# Nanobody substitutions at the interface with transcription factor E

The target was the HTH TFE/IIEalpha-type domain of transcription factor E from Thermofilum pendens.

Target sequence: AHEALAEIAGKMFGDNAKKVMMVLASNVEVSDEDLAKDLKMDPPELRKLLNDLFEARLVKYRRARDENIGWYKYYWRITDEPIQ

Starting nanobody, numbered sequentially along the chain: QVQLVESGGGLVQAGGSLRLSCAASGRISSFDVMGWYRQAPGKQRELVAAIFLDGITRYGDFVKGRFTISRGNAKNTVYLQMNSLSVEDTAVYYCAASRFAGPPELVRRPSEFFYWGQGTQVTVSS

Here is the predicted structure of the unmutated complex.
Amino acid sequence: AHEALAEIAGKMFGDNAKKVMMVLASNVEVSDEDLAKDLKMDPPELRKLLNDLFEARLVKYRRARDENIGWYKYYWRITDEPIQ
Amino acid sequence: QVQLVESGGGLVQAGGSLRLSCAASGRISSFDVMGWYRQAPGKQRELVAAIFLDGITRYGDFVKGRFTISRGNAKNTVYLQMNSLSVEDTAVYYCAASRFAGPPELVRRPSEFFYWGQGTQVTVSS
Repeated sequence: AHEALAEIAGKMFGDNAKKVMMVLASNVEVSDEDLAKDLKMDPPELRKLLNDLFEARLVKYRRARDENIGWYKYYWRITDEPIQ
Repeated sequence: QVQLVESGGGLVQAGGSLRLSCAASGRISSFDVMGWYRQAPGKQRELVAAIFLDGITRYGDFVKGRFTISRGNAKNTVYLQMNSLSVEDTAVYYCAASRFAGPPELVRRPSEFFYWGQGTQVTVSS
């Protein structure tokens, strides 16, 4: 199931999208900051990719205030909603 | 596909005012940050103003209190009230947005915005 979603993401948005989905498949949820570190991607590039995946209904996110940085962090996970 | 549509541009005399509007077309979730950039011929795009979902705003240094960004009552709508316009404000003004936002100081980087309008021309005559 998750492997198939990663393949679909890869076909739609490229290899980095597949890699993002594989990392999310291995975790309950992951921050975009940690995803960028894990995948060695430039943060703005990763955020654009996550936006594309969200638009395709492959991922969901939640926003939470982080007291340490005084701003919001975004945590991402795979959605089980139908694709297309 | 999500599109941002600007309106309100045009020709105005120096010292005058204009109000730009931007609305998202299509069915979309809310944007956490929306804003305005501008680009004059031969120059790079530069931040004019940005507004976050929580109401925090940021302005380009050149604005110097002359412009005000605000959110409209309609979802994913923003306005830019531009007062005391000068010839140096002549440019194409672009609406920009993102579904999620990093810290406010990052809005000076165009790469932080993933949706862009086609632009509206503002021309200030002397």

All structures and binding effects described here were computed, not measured.

## CDR3 and the target's helical face

Round 1 combined R99P and F114V in the binder, and the predicted effect on binding was unfavorable. R99 had formed a salt bridge with target E55, hydrogen-bonded to target N51 and rested against target F54, while F114 had covered target R47, K48 and N51. The variant could not be placed reliably on the target. Proline cannot supply arginine's polar contacts, a plausible cost, but the two substitutions were not separated.

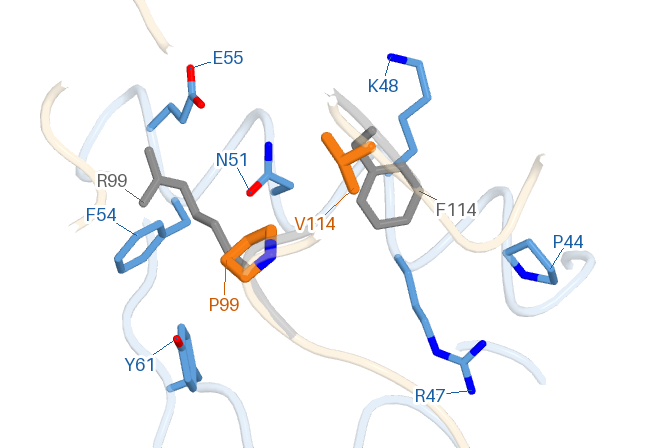
R99P and F114V near target R47, K48, N51, F54 and E55, with old side chains in gray, new ones in orange and target residues in blue. These views use one predicted model apiece and draw its polar contacts as dashes; some don't hold up in repeat predictions, and the text doesn't count them.

With R108L and F114A in round 2, binding was expected to decrease relative to the starting design. Binder position 108 had no stable contact before or after. A114 only grazed target N51, giving up the phenyl ring's packing on target R47 and K48, and binder Y115 lost its hydrogen bond to target E55. New contacts from CDR2 to target Y72 apparently did not compensate, and the starting design was kept.

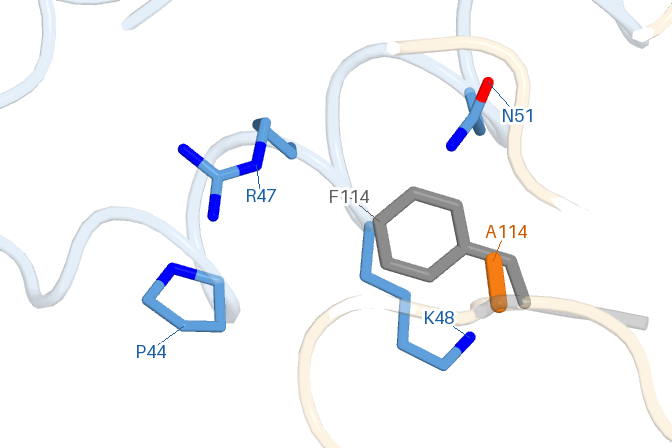
F114A beside target P44, R47, K48 and N51.

Round 3 introduced S29F, A101P and F114V, a set predicted to enhance affinity, and this became the working design. F29 made no lasting contact. V114 still lay against target K48 and N51, while P101 traded alanine's backbone hydrogen bonds to target W71 and Y74 for glancing contacts. Elsewhere, binder R27 gained a salt bridge with target E55, binder I28 met target F54, and binder F100 reached target L50. The benefit may have come from how the loops sat, since the substituted residues themselves gained little.

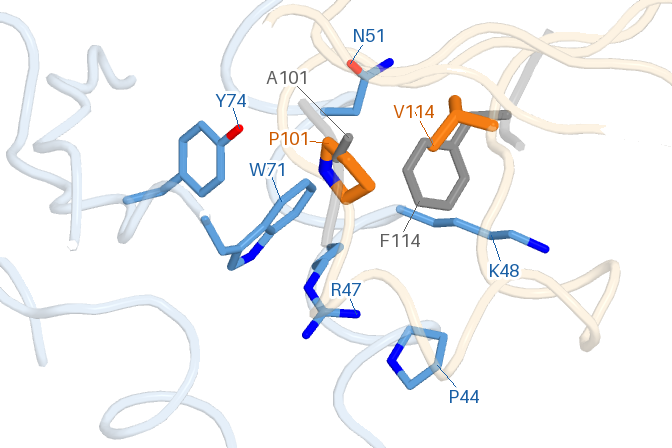
F114V and A101P with target R47, K48, N51, W71 and Y74.

## The flanks at target R63 and P44

Bearing L53E and S111W in round 4, the binder was predicted to bind less strongly, and the pair was dropped. E53 exchanged leucine's packing on target Y72 for a salt bridge with target R63, and W111 settled against target P44, which serine had only brushed. However, the links from binder R27 to target E55 and from binder I28 to target F54 disappeared, as did the packing of binder D32 on target R63. Attractive local contacts did not add up to a better interface.

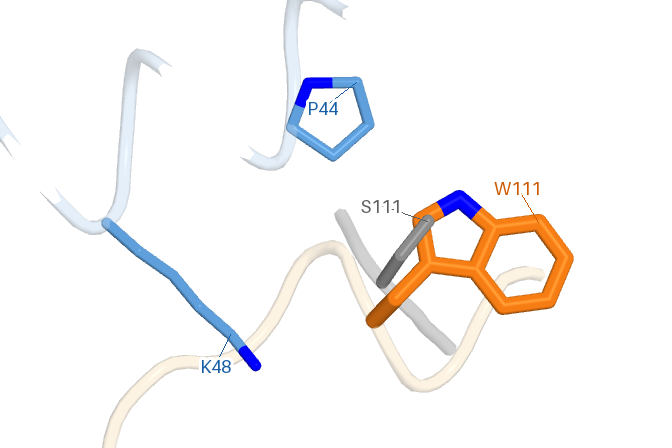
S111W next to target P44 and K48.

## CDR3 and the target's aromatic strand

Round 5 tried P101V, which ranked far below the working design for predicted binding. P101 had only lightly touched target R47, W71 and Y74, and the valine variant yielded no dependable complex. Such light contacts do not explain so large a loss. Proline's ring restricts the backbone, so its role may have been to shape the loop.

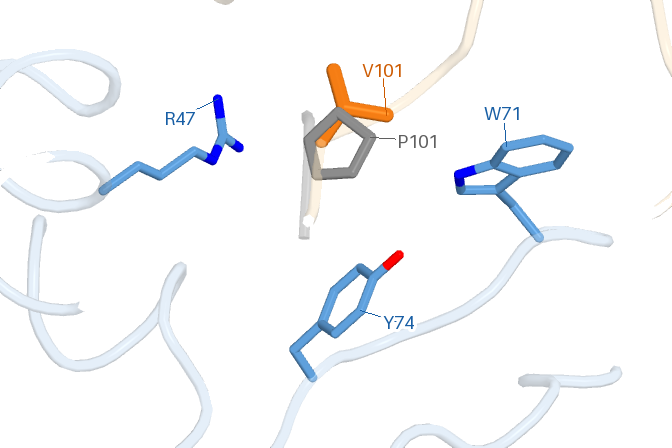
P101V among target R47, W71 and Y74.

In round 6, the reversion P101A was predicted to bind worse than the working design. Its position on the target was uncertain, leaving no new contacts to compare with proline's. Because it undid just one substitution from round 3, it showed that proline contributed in this background, in keeping with a role in loop shape.

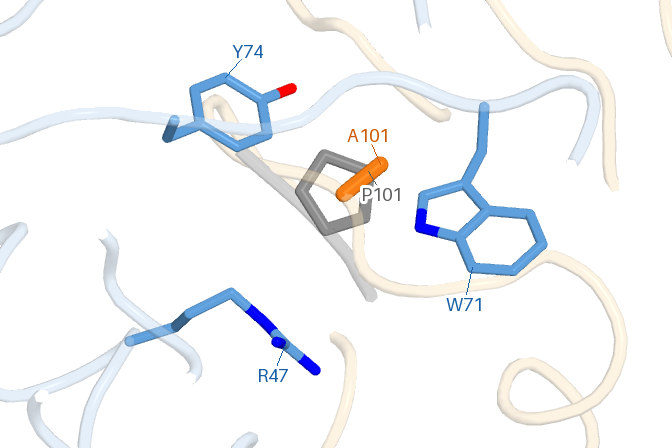
P101A among target R47, W71 and Y74.

Round 7 paired P101A with S111E, and the computed effect was unfavorable. A101 regained a backbone hydrogen bond to target W71, and E111 only skimmed target P44. Meanwhile, binder R27 lost its salt bridge with target E55 and binder I28 left target F54. The restored hydrogen bond did not appear to make up for removing proline, so P101 stayed.

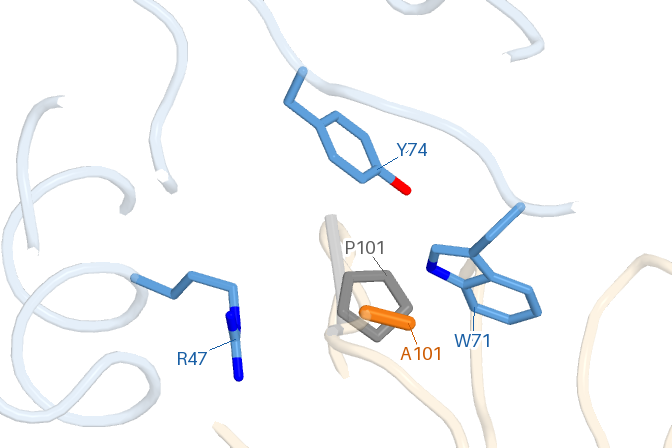
P101A in the paired variant, with target R47, W71 and Y74.

Once F100I was introduced in round 8, binding was expected to fall sharply relative to the working design. Binder F100 had nestled among target R47, L50, N51, Y61, Y74 and W76, where helix and strands meet. No reliable binding mode emerged for isoleucine, whose shorter, branched side chain probably could not fill this aromatic-lined site.

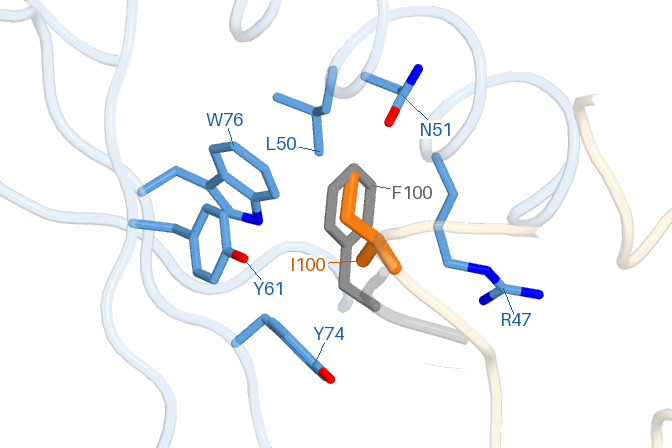
F100I surrounded by target R47, L50, N51, Y61, Y74 and W76.

F100L, in round 9, was classed by the prediction as strongly affinity-reducing. Leucine branches farther from the backbone than isoleucine, yet it too gave no trustworthy complex. Together, these rounds suggested that hydrophobicity alone was insufficient and that the site favored the size and flat face of phenylalanine, which was retained.

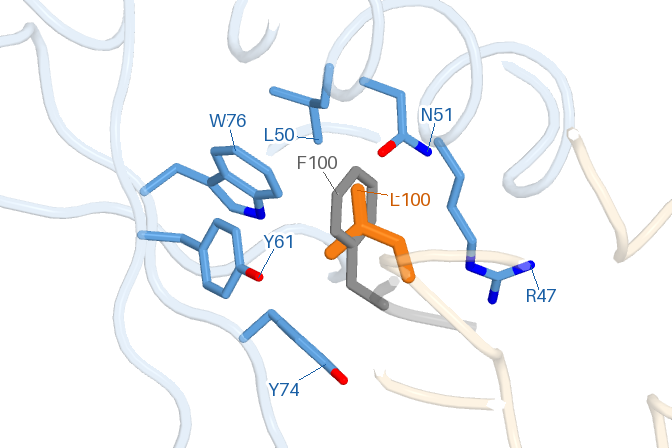
F100L surrounded by target R47, L50, N51, Y61, Y74 and W76.

Carrying P104T in round 10, the binder was modelled as binding much less strongly, and the substitution was discarded. P104 had lain against target W71, whereas the threonine variant found no well-defined placement. Proline rings pack well on tryptophan, and a more polar, flexible residue may have sacrificed both that contact and the loop's shape.

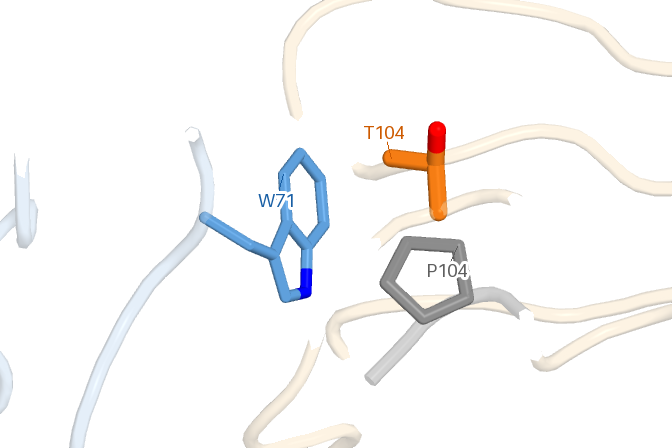
P104T beside target W71.

## CDR2 and CDR3 around target G70 to Y72

Round 11 combined L53D and G102F, and the variant ranked far below the working design for predicted binding. L53 had leaned on target Y72, and G102 had sat just within reach of target R47 and W71. The new contacts could not be assigned with confidence. A phenyl ring in place of glycine could have crowded the interface, but this round alone could not apportion the loss. Neither substitution was carried into the next round.

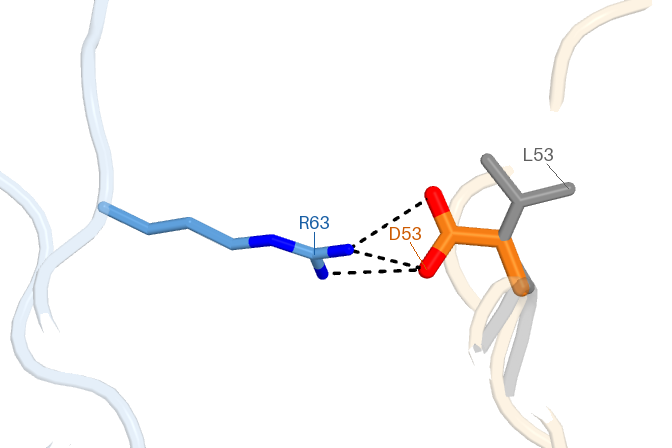
L53D near target R63, with the old binder laid onto the new pose.

In round 12, I56R with S111E was predicted to bind far better and became the working design. I56 had made no consistent contact, whereas the longer R56 hydrogen-bonded to the backbone of target G70, despite approaching the like charge of target R65. E111, like serine before it, only brushed target P44 and K48. Target W71 gained packing from binder D54 and a backbone hydrogen bond with binder P101, while binder I28 left target F54. A firmer hold around target G70 and W71 was a plausible explanation, although neither substitution was tested alone.

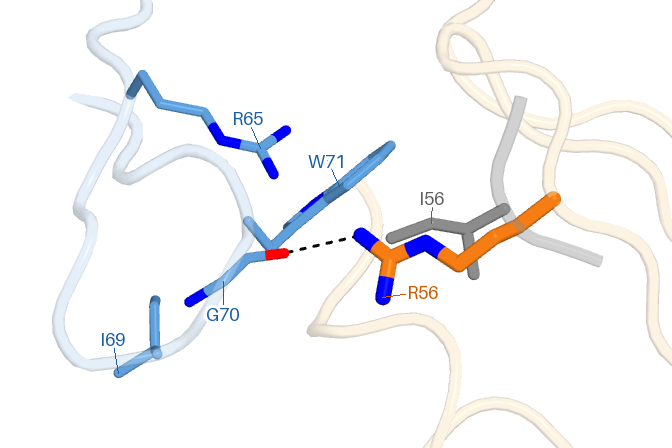
I56R with target R65, I69, G70 and W71.

## CDR3 between target E55 and W71

Round 13 brought together R99M, P104I and F113K, with a strongly unfavorable predicted effect. R99 had contacted target F54 and paired with target E55, P104 had rested on target W71, and F113 had grazed target K48. No credible complex was obtained, and the set was rejected. The loss could have reflected the missing salt bridge, the missing proline, repulsion between binder K113 and target K48, or a mixture of these.

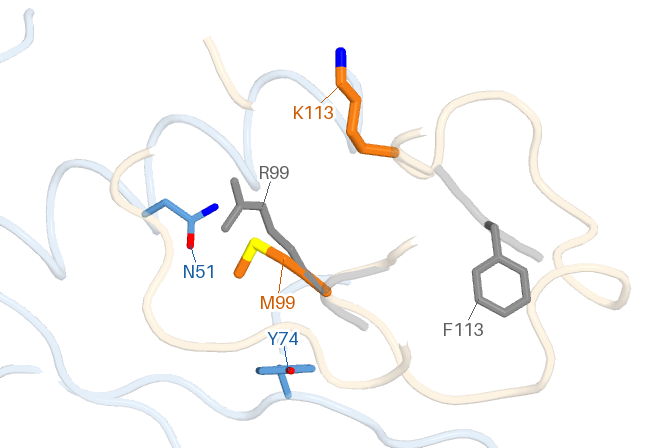
R99M and F113K with target N51 and Y74, with the old binder laid onto the new pose.

With R99M and G102W in round 14, binding was expected to drop far below that of the working design, which was kept. The variant's placement was unresolved. Methionine might still cover target F54 but has no charge to pair with target E55, and tryptophan added considerable bulk near target R47 and W71. Either could have been responsible.

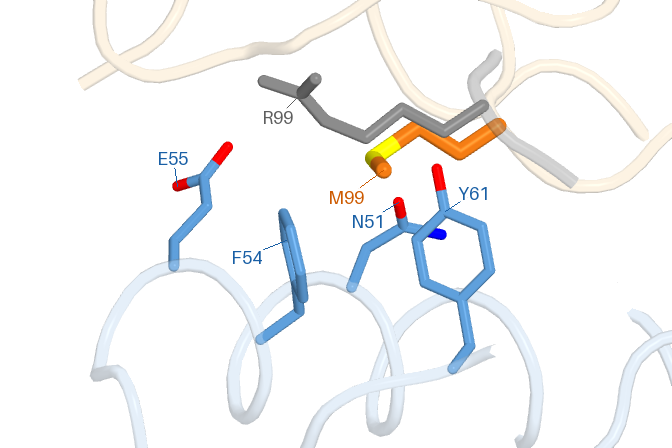
R99M near target N51, F54, E55 and Y61.

## The target surface from R63 to Y72

Round 15 tested R56Q, which was computed to be roughly affinity-neutral, so R56 stayed. Glutamine preserved the hydrogen bond to the backbone of target G70 while removing the positive charge beside target R65. This suggested that a long hydrogen-bond donor was sufficient here, and that arginine's charge brought little net benefit or cost.

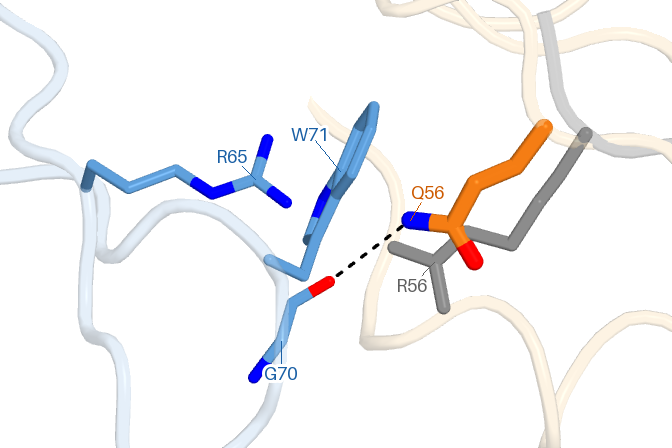
R56Q with target R65, G70 and W71.

Bearing G102W alone in round 16, the binder was predicted to bind far less strongly, and glycine was kept. Where G102 had lightly touched target R47 and W71, tryptophan left no convincing bound arrangement. This substitution was therefore enough to cause a loss like that in round 14 without R99M. Every variant with a large ring at binder position 102 fared badly, suggesting a lack of room or a backbone conformation suited to glycine.

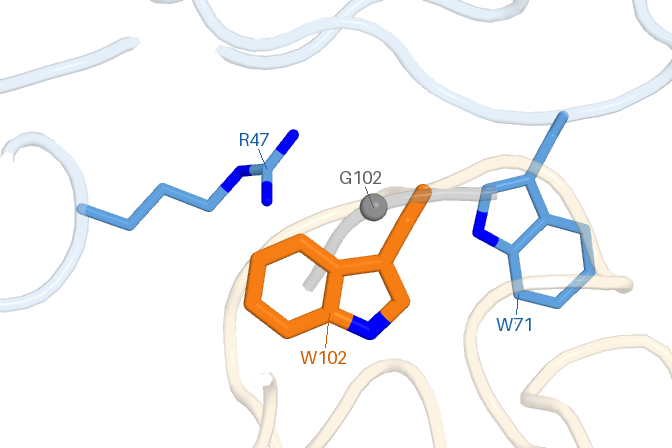
G102W beside target R47 and W71.

Round 17 tested L53D alone, and the variant ranked above the working design for predicted binding and replaced it. D53 kept leucine's packing on target Y72 and added both a hydrogen bond to that residue and a salt bridge with target R63, although binder D32 lost packing on target R63 and Y74. This pointed to G102F as the likely problem in round 11. Glutamate had also reached target R63 in round 4, but without the contacts to target Y72. The shorter aspartate may fit better, though S111W and a different background confounded that comparison.

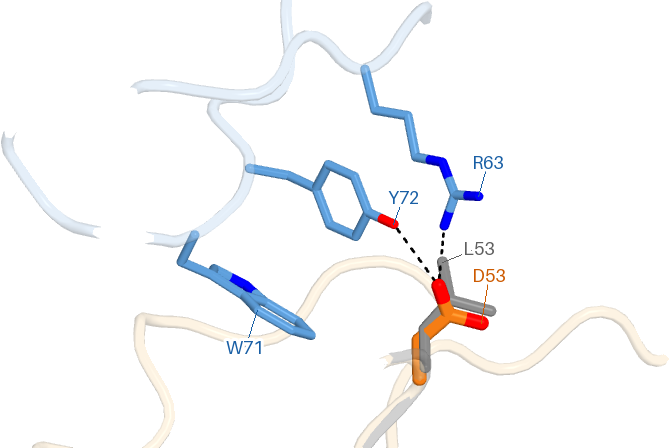
L53D with target R63, W71 and Y72.

## The whole interface

The best design came from round 17 and carried S29F, L53D, I56R, A101P, S111E and F114V. Its predicted binding was far better than that of the starting nanobody, and its interface was modelled with confidence.

Final sequence: QVQLVESGGGLVQAGGSLRLSCAASGRIFSFDVMGWYRQAPGKQRELVAAIFDDGRTRYGDFVKGRFTISRGNAKNTVYLQMNSLSVEDTAVYYCAASRFPGPPELVRRPEEFVYWGQGTQVTVSS

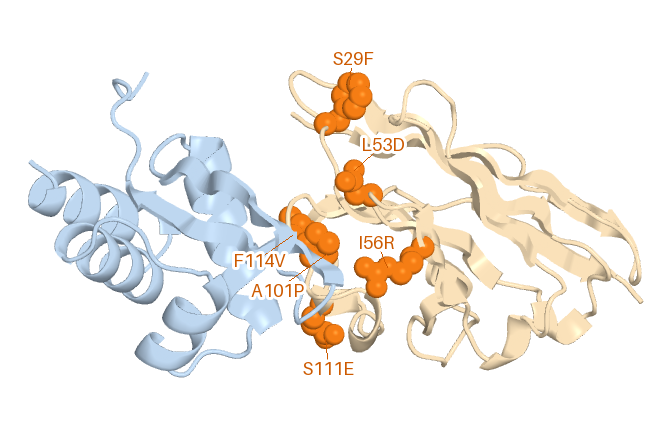
The final complex, with the target in pale blue, the binder in pale orange and side chains that differ from the start as orange spheres.

The predictions favored a CDR3 with phenylalanine at binder position 100, seated among target L50, Y61, Y74 and W76, followed by P101, G102 and P104 near target W71. Along the target's helix, binder R99 paired with target E55, binder E112 paired with target R47, and binder Y115 hydrogen-bonded to target N51 and E55, although none was substituted alone. Valine at binder position 114 was compatible with packing on target K48 and N51.

On the other flank, the predictions favored acidic side chains facing the target's arginines, with binder D32 and D53 at target R63 and binder D54 at target R65. Of these, only D53 was tested directly. Binder position 56 suited a long donor, arginine or glutamine, that could reach the backbone of target G70.

In the binder, the predictions argued against aliphatic replacements for F100, valine or alanine at 101, bulky rings at 102 and threonine at 104. Variants lacking R99 also fared worse, though always in the company of other substitutions.